Scientist: The target is a bacterial protein containing a type IV restriction endonuclease Mrr domain, and the binder is an antibody Fv. What is the site like?

Colleague: It spans strands, neighbouring loops and helical residues, mixing charged side chains with hydrophobic patches. All the structures and outcomes here are computed predictions, untested by experiment.

Scientist: The target sequence is: MGKAQRDKGARFEREIVNKLKDQLIPAERVPLSGACGGKFKDDIYAEIPSLKEEQWSFECKKRGDGFKQIYDWIDGSDGLFISADRKETLVVLSFNQFCRLARGKLNAGS

The starting heavy and light chains are: VH: QVQLVQSGAEVKKPGASVKVSCKAFGYTFTDYNMHWVRQAPGQGLEWVGWIYPKSGGTNYAQKFQGRVTMTRDTSISTAYMELSRLRSDDTAVYYCARDKGYFPAFDIWGQGTMVTVSS VL: DIQMTQSPSSVSASVGDRVTIACRASESESYSRNWYQQRPGKAPQLLIYAEEFLDSGVPSRFSGSGSGTDFTLTINSLQPEDFATYYCQQLYESTLTFGGGTKLEIK

The predicted pose of the binder on its target:
């Protein structure tokens, strides 16, 4: 992986962390050196307020023209369920919908 | 209630070793890293290292490599720090501290153990 | 060796004042920028983690922020209980490092 690709990946991770923090969801990038004791190897972690501050880790993937089929399928819907034979069902949500679920109590303070 | 309770004060001579214990209460001991931090009288905080109780894996600050050993006994939810070949500048309060899971921020601290090294 | 500069080393201030304490990290890619308060004779207590989030039970007069290599703790409208020593912390390349401390005293 070249320098430009690593920088693009790091910039995307920082953008996601900043967007999560703007939505009042604590988040940080996973340290490159694995200083968290090998607990996970994903790209970022967050604290999910609606789950009593349960901590989750996420991979981050960005492509210039990638993921077109996923975007086409979810278009006009609130979410997308996908599955392959003998595989766990996955759910895809927009970033905004994920944050609404992660914060919970959307009606308590507005 | 989440709590860390440490062993009592120690007085040691130069060249000896000390082993400080830290017993965890009120949370799943194996799910969180345990850190050790020391503070010499009138001085700031100095990180010594961590242990991950589930695996027993450790990471020590370079200054302490070769003199510190961190261990745990998961059956009694207790972490240990042993510092060998003590010298007078090892005189400090030694704290254990739990991190916030994935966030290496120390949200729970023990009461501290004074270790005095004098001839 | 990782160097972190915390300034000032001491501050004299009055109840009601606003105080800002700063730390400069040696590298902009440091992680886990945290702030601790330590009262005399007590263990440190976490105030702020992940640069800007208050730990549970910490009063809203405390706030944290950062940009590049620099991050700060601000205390708005000092209270008598805020006179203590404050430490920043960061994580860089598997090493946790504390700043040198800032002693906040009554003027």
């Amino acid at each position: 992986m070249g320098k430009a690709q690593r920088d693009k990946g790091a910039r995307f991770e920082r953008e996601i962390v900043n967007k999560l923090k703007d939505q009042l969801i604590p988040a940080e990038r996973v340290p490159l050196s694995g200083a968290c004791g090998g607990k996970f190897k994903d790209d970022i972690y967050a604290e999910i307020p609606s789950l009593k501050e349960e901590q989750w880790s996420f991979e981050c993937k960005k492509r210039g023209d990638g993921f077109k089929q996923i975007y086409d399928w979810i278009d006009g819907s609130d979410g997308l369920f996908i599955s392959a034979d003998r595989k766990e069902t996955l759910v895809v949500l927009s970033f905004n919908q994920f944050c609404r679920l992660a914060r919970g109590k959307l009606n308590a303070g507005s | 209630q989440v709590q860390l309770v440490q062993s009592g004060a120690e007085v040691k001579k130069p060249g000896a070793s000390v082993k400080v214990s830290c017993k965890a209460f009120g949370y799943t001991f194996t799910d969180y890293n345990m850190h050790w931090v020391r503070q010499a009288p009138g001085q700031g905080l100095e990180w010594v290292g961590w242990i991950y109780p589930k695996s027993g894996g450790t990471n020590y600050a370079q200054k302490f490599q070769g003199r510190v050993t961190m261990t745990r006994d998961t059956s009694i939810s207790t972490a240990y720090m042993e510092l060998s070949r003590l010298r007078s500048d090892d005189t400090a309060v030694y704290y254990c501290a739990r991190d916030k899971g994935y966030f290496p921020a120390f949200d729970i601290w023990g009461q501290g153990t004074m270790v005095t090294v004098s001839s | 060796d990782i160097q972190m500069t915390q300034s000032p080393s001491s501050v004299s201030a009055s109840v009601g004042d606003r105080v800002t304490i700063a730390c400069r990290a040696s590298e902009s890619e440091s992680y886990s920028r945290n702030w601790y308060q330590q009262r005399p004779g007590k263990a440190p207590q976490l105030l702020i983690y992940a640069e800007e989030f208050l730990d549970s039970g910490v009063p809203s007069r405390f706030s944290g922020s950062g940009s590049g290599t620099d991050f700060t703790l601000t205390i708005n409208s000092l209270q008598p209980e805020d006179f203590a020593t404050y430490y920043c912390q960061q994580l860089y390349e598997s090493t946790l490092t504390f700043g040198g401390g800032t002693k906040l005293e009554i003027k």

Numbering runs sequentially along each chain, without an antibody scheme. What does heavy N33->E, in CDR-H1, do?

Colleague: It is expected to hurt badly. Heavy N33 hydrogen bonds to the backbone of target C36, whereas the glutamate variant cannot be placed on the target with confidence. A longer, charged side chain that cannot donate a hydrogen bond may suit this loop poorly. The starting design remains the parent, the best so far, on which each variant is built.

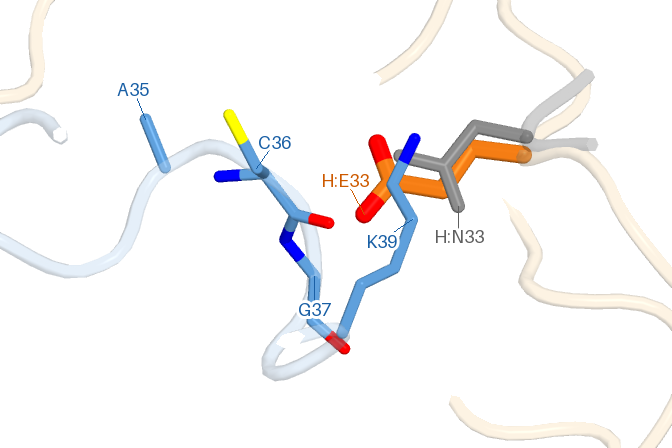
Heavy N33->E is laid onto the parent's pose, with the old side chain gray, the new one orange and target A35, C36, G37 and K39 blue. Here and below, any dashes link polar atoms that lie close in one sampled model; a bond that most other predictions lack is treated as absent in the text.

Scientist: What about heavy P104->I, in CDR-H3?

Colleague: That is a better predicted binder and becomes the parent. Proline rests against target C36, while isoleucine meets target F40. Hydrophobic contact with that ring plausibly outweighs the loss of a hydrogen bond between light S32 and target E28.

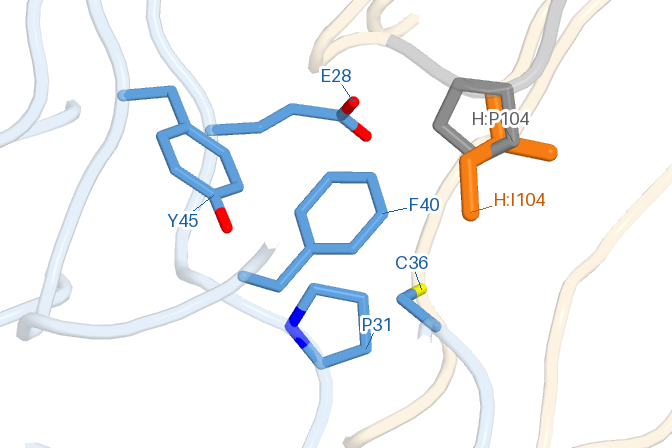
Heavy P104->I is shown with target E28, P31, C36, F40 and Y45.

Scientist: And heavy D107->N, further along that loop?

Colleague: It is expected to help, and is carried forward. The substitution removes a negative charge, but neither residue has a steady contact with the target, so the contacts don't explain the gain.

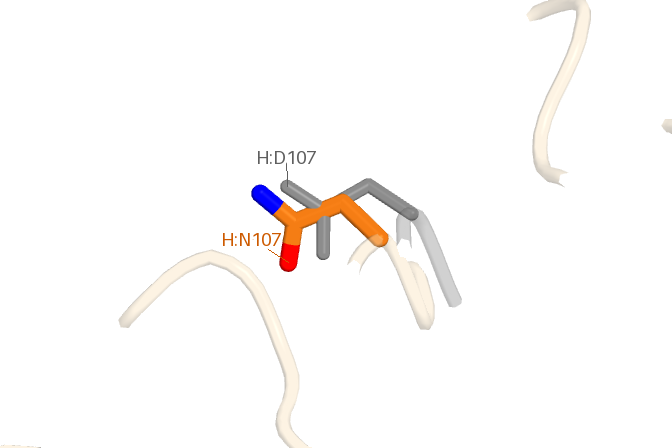
Heavy D107->N is shown with no target residue close enough to draw.

Scientist: Suppose heavy Y102->K and F103->D come with light F53->I.

Colleague: That gives a far poorer predicted binder, so the parent stays. In CDR-H3, heavy Y102 lies against target K39, Y45 and Q55 through S57, and heavy F103 covers target P26 through E28 and Y45 through E47. Light F53, in CDR-L2, covers target K21, L24, I25 and P26. The variant has no reliable pose. Losing so much aromatic packing is a likely cause, though no single substitution can be blamed.

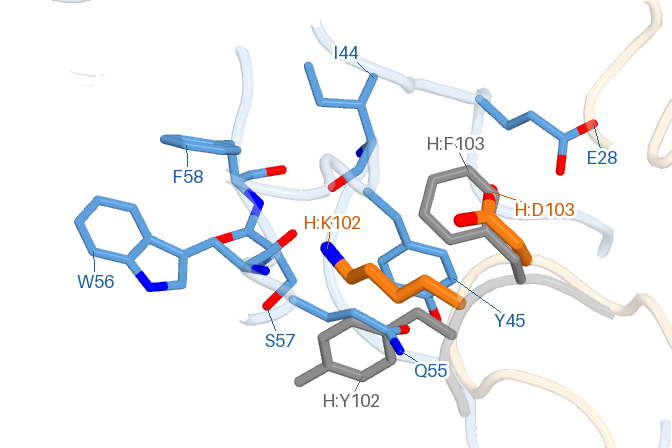
Heavy Y102->K and F103->D are laid onto the parent's pose near target E28, Y45, Q55, W56 and S57.

Scientist: How does light F53->D fare alone?

Colleague: It is expected to hurt greatly and is dropped. Phenylalanine sits on target L24, I25, P26 and K21, and with aspartate no convincing bound arrangement emerges. This patch is largely nonpolar, so a small carboxylate probably covers it poorly and is costly to bury, even beside a lysine.

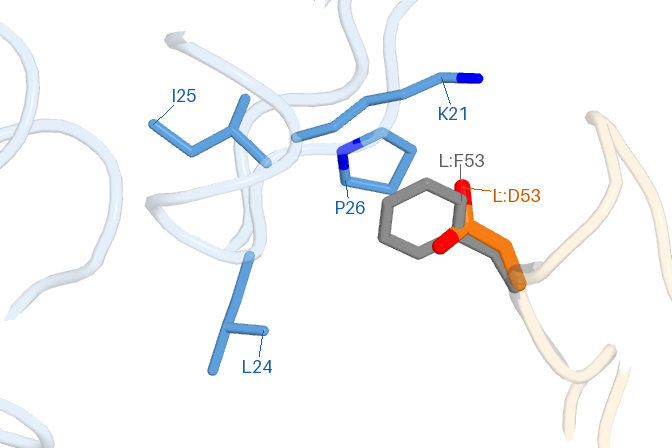
Light F53->D is laid onto the parent's pose beside target K21, L24, I25 and P26.

Scientist: What happens with light Y31->L in CDR-L1 and light S94->D in CDR-L3?

Colleague: Together they are expected to help, and both enter the parent. Leucine gives up tyrosine's hydrogen bond to target R29 but still packs against R29 and P31, and adds E28. Aspartate touches and hydrogen bonds to target S33, where serine has no lasting contact. Light E29 also gains packing against target R14. Either substitution could supply the benefit.

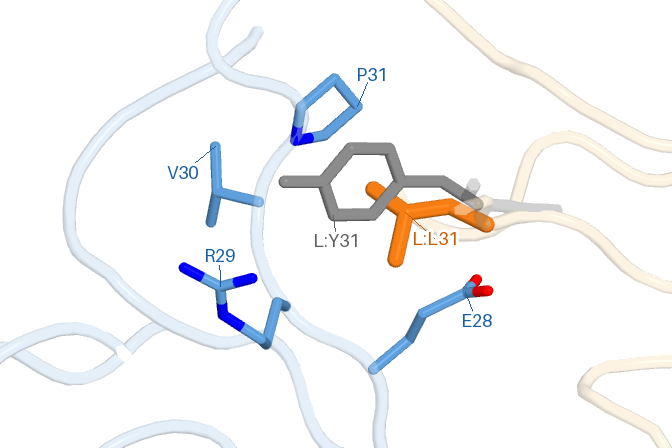
Light Y31->L is shown with target E28, R29, V30 and P31.

Scientist: How about heavy G101->N with light E29->D and E52->Q?

Colleague: This variant is a better predicted binder and takes over as parent. Heavy G101 only grazes target Q55, whereas asparagine makes backbone and side-chain hydrogen bonds to target K39. Nearby, heavy Y52 shifts from target G37 and G38 to C36, and heavy Y102 trades target W56 for F40.

The shorter light D29 loses the salt bridges to target R14 and R29. Light Q52 stays against target K21, exchanging a salt bridge for a hydrogen bond to its backbone. The new hydrogen bonds may more than repay the lost charge pairs, but the individual contributions cannot be separated.

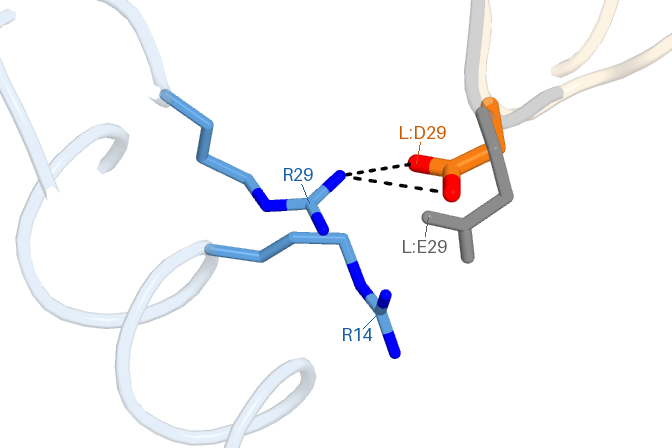
Light E29->D is shown with target R14 and R29.

Scientist: And heavy N101->D with light L31->V and F53->W?

Colleague: The combination is expected to hurt and is not kept. Heavy D101 replaces the hydrogen bonds to target K39 with a salt bridge, and light V31 touches target E28 instead of R29 and P31. Light W53 covers the same patch as phenylalanine, but light Y49 loses its packing against target P26, and light A50 and Q52 lose their hydrogen bonds to target K21. The larger ring may displace its neighbours, although its effect is not isolated.

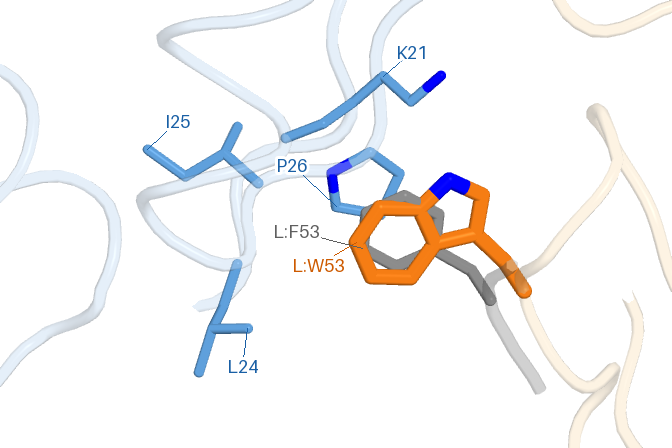
Light F53->W is shown with target K21, L24, I25 and P26.

Scientist: What comes of heavy Y102->I with light F53->Y?

Colleague: A much poorer predicted binder, which leaves the parent in place. Isoleucine still meets target Y45 and Q55, but loses K39, F40 and the backbone hydrogen bond to Q55. Light Y53 retains target K21 and P26 while losing L24 and I25, perhaps because its hydroxyl suits that nonpolar surface badly. Backbone hydrogen bonds from heavy N101 to target K39 and light A50 to target K21 also go, so both regions may contribute.

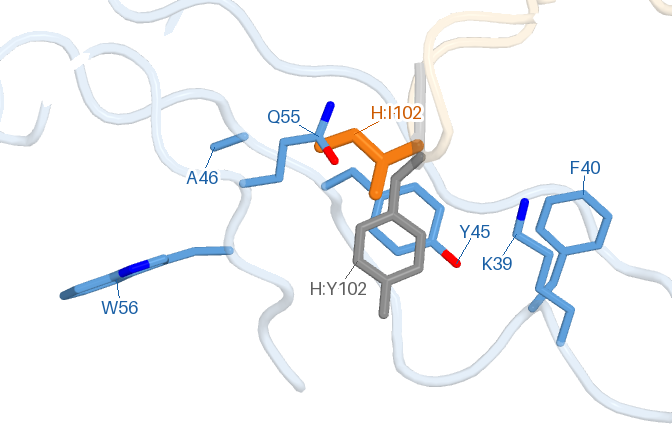
Heavy Y102->I is shown with target K39, F40, Y45 and Q55.

Scientist: Consider heavy W50->I, in CDR-H2, with heavy Y102->Q.

Colleague: That pair is expected to hurt and is set aside. Tryptophan lies against target C36 and F40, while the smaller isoleucine holds no steady contact. Heavy Q102 keeps target F40 and Y45 and makes backbone hydrogen bonds to Y45 and Q55, but no longer touches K39. Heavy Y52 and N101 lose that lysine too. A looser hold on this target loop may outweigh a new salt bridge from heavy K100 to target E47.

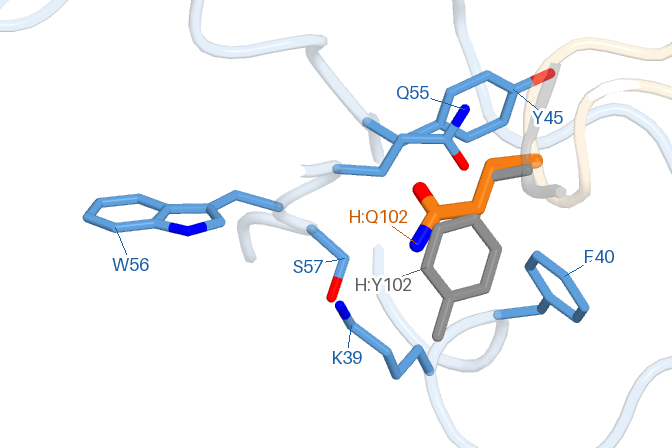
Heavy Y102->Q is shown with target K39, F40, Y45 and Q55.

Scientist: What about heavy Y52->I and F103->H?

Colleague: They make a poorer predicted binder, and neither is retained. Heavy I52 touches target G37 in place of C36 and K39. Histidine keeps target P26 and A27 and adds a backbone hydrogen bond to Y45, but loses E28, A46, E47 and Q55. The smaller, more polar ring seems less able to span these strands, though either substitution could be responsible.

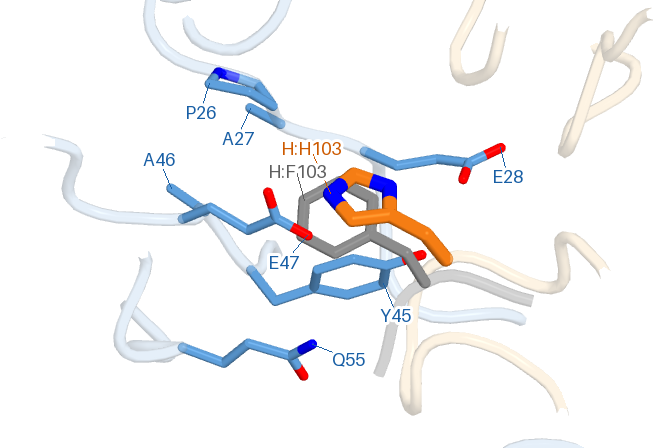
Heavy F103->H is shown with target P26 through E28, Y45 through E47, and Q55.

Scientist: What does light Y49->L do in the framework?

Colleague: It is expected to hurt, so tyrosine stays. Light Y49 rests on target P26 and hydrogen bonds to target E47, and leucine does neither. The ring's reach and its hydroxyl probably both matter. New contacts elsewhere, including a salt bridge between heavy K100 and target E47, apparently do not compensate.

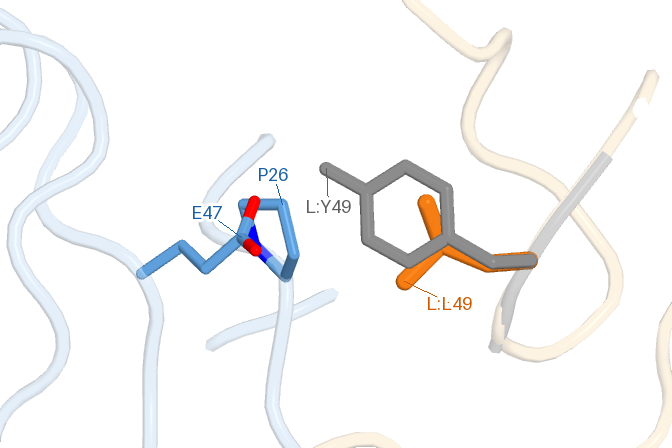
Light Y49->L is shown with target P26 and E47.

Scientist: And heavy Y102->F with light S32->A?

Colleague: Predicted binding is about the same, and the parent stands. Phenylalanine preserves the packing against target K39, F40, Y45 and Q55 and the backbone hydrogen bond to Q55. Alanine likewise preserves the backbone hydrogen bond to target E28. Each substitution removes a hydroxyl, which suggests that neither hydroxyl adds much here.

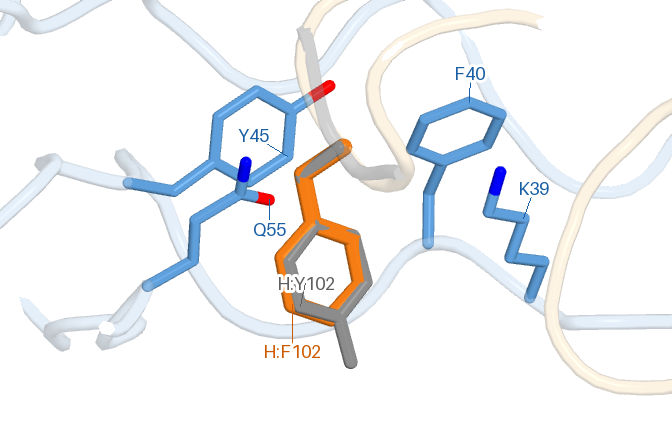
Heavy Y102->F is shown with target K39, F40, Y45 and Q55.

Scientist: How does light S32->I compare?

Colleague: It is a poorer predicted binder and is dropped. The backbone hydrogen bond to target E28 survives, but neighbouring light L31 loses contact with target P31. Isoleucine branches close to the backbone, which may distort this part of CDR-L1.

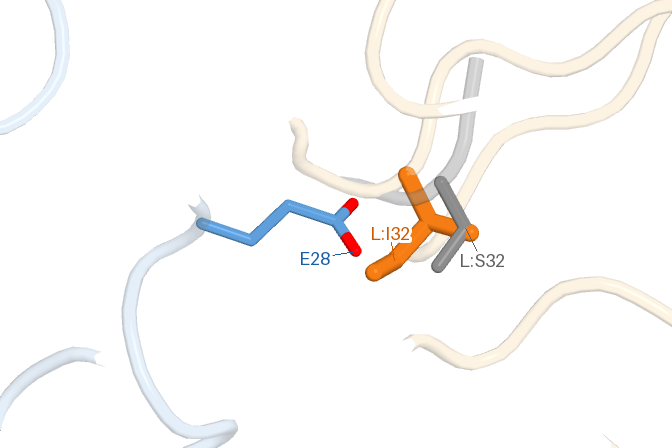
Light S32->I is shown with target E28.

Scientist: Suppose heavy Y52->Q and F103->L come with light D94->M.

Colleague: They are expected to hurt severely, and none is carried forward. Heavy Q52 loses target C36 and K39. Heavy L103 keeps target P26 through E28 and Q55, adding a backbone hydrogen bond to Q55, but no longer reaches A46 or E47. Heavy Y102 and I104 also lose target F40. Light M94 settles against target S33, which aspartate only brushes in this parent. Removing both rings plausibly dominates, but that is an inference.

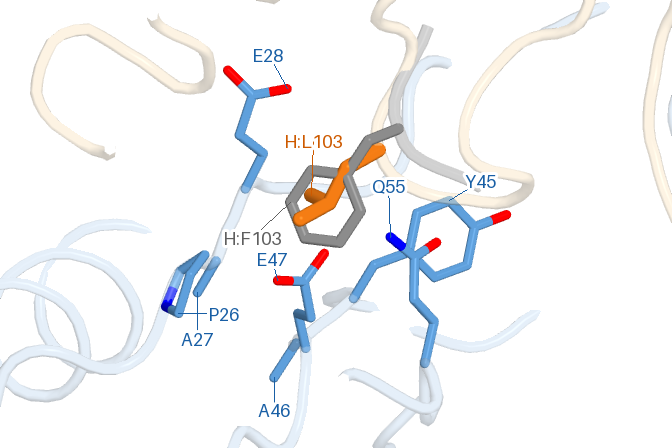
Heavy F103->L is shown with target P26 through E28, Y45 through E47, and Q55.

Scientist: What about light S32->Y?

Colleague: It is expected to make little difference, so serine remains. Tyrosine keeps the backbone hydrogen bond to target E28 and adds packing against E28 and P31, without evident benefit. Since a large ring is tolerated, isoleucine's difficulty here is more likely shape than size.

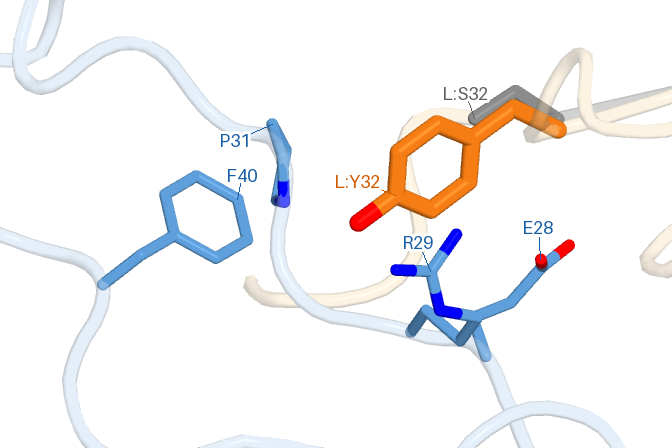
Light S32->Y is shown with target E28, R29, P31 and F40.

Scientist: And light D94->T?

Colleague: Predicted binding is essentially unchanged, and the parent is kept. Aspartate skims target S33, and threonine just grazes target L32. Light D29 gains a backbone hydrogen bond to target R29, while heavy W50 loses target F40. In this parent, light position 94 appears not to need a negative charge.

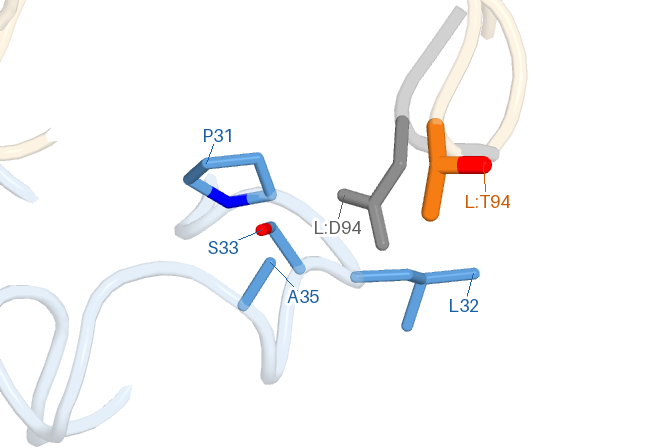
Light D94->T is shown with target P31, L32, S33 and A35.

Scientist: What does heavy F103->R do?

Colleague: It gives a far poorer predicted binder and is not adopted. Arginine forms a salt bridge with target E28 but gives up phenylalanine's broad packing across P26, A27, E28, A46, E47 and Q55. Heavy W50, Y52 and N101 also lose contacts with the target loop from C36 to F40. A charge pair apparently cannot replace a flat hydrophobic ring here.

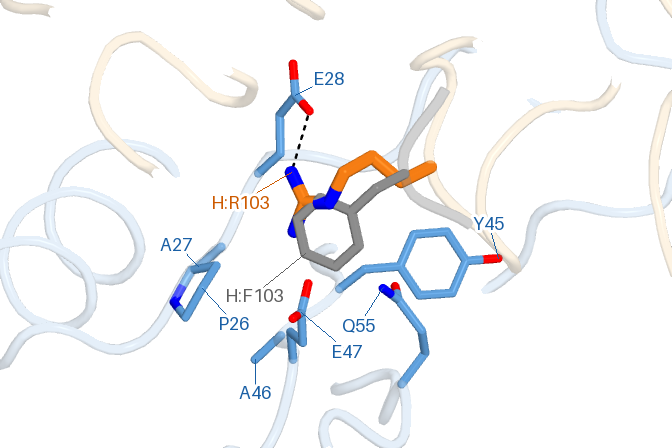
Heavy F103->R is shown with target P26 through E28, Y45 through E47, and Q55.

Scientist: Which design is best overall?

Colleague: The one carrying heavy G101->N, P104->I and D107->N with light E29->D, Y31->L, E52->Q and S94->D. It is a far better predicted binder than the start, although confidence in its modelled interface is only moderate.

Its sequences are: VH: QVQLVQSGAEVKKPGASVKVSCKAFGYTFTDYNMHWVRQAPGQGLEWVGWIYPKSGGTNYAQKFQGRVTMTRDTSISTAYMELSRLRSDDTAVYYCARDKNYFIAFNIWGQGTMVTVSS VL: DIQMTQSPSSVSASVGDRVTIACRASESDSLSRNWYQQRPGKAPQLLIYAEQFLDSGVPSRFSGSGSGTDFTLTINSLQPEDFATYYCQQLYEDTLTFGGGTKLEIK

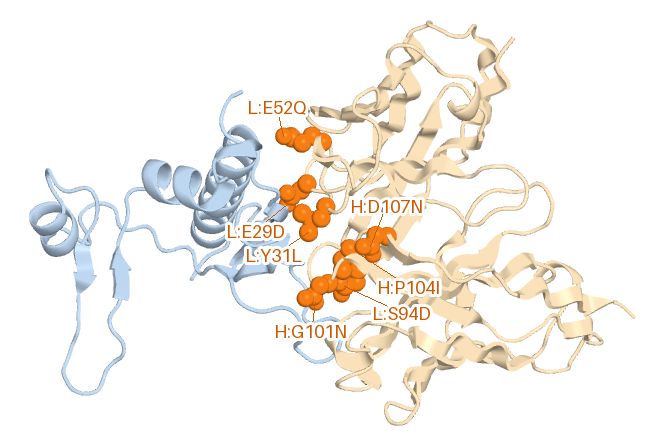
The whole final complex is shown with the target pale blue, the binder pale orange and the side chains that differ from the start as orange spheres.

Scientist: So what does this target want from a binder?

Colleague: The predictions favor an aromatic core: phenylalanine at heavy 103 across the target's strands, phenylalanine at light 53 on target L24 through P26, and tyrosine or phenylalanine at heavy 102. Around it they favor light Y49 for target P26 and E47, heavy I104 for target F40, and asparagine over the acidic alternatives at heavy 33 and 107.

With less certainty, because the substitutions come in groups, they favor aromatics at heavy 50 and 52, leucine at light 31, and hydrogen-bonding amides at heavy 101 and light 52, facing target K39 and K21 respectively. Light 94 accepts aspartate or threonine, and light 32 accepts serine, alanine or tyrosine, while isoleucine is disfavored. Above all, the predictions favor keeping charge out of heavy 33, heavy 103 and light 53, even when an opposite charge lies nearby on the target.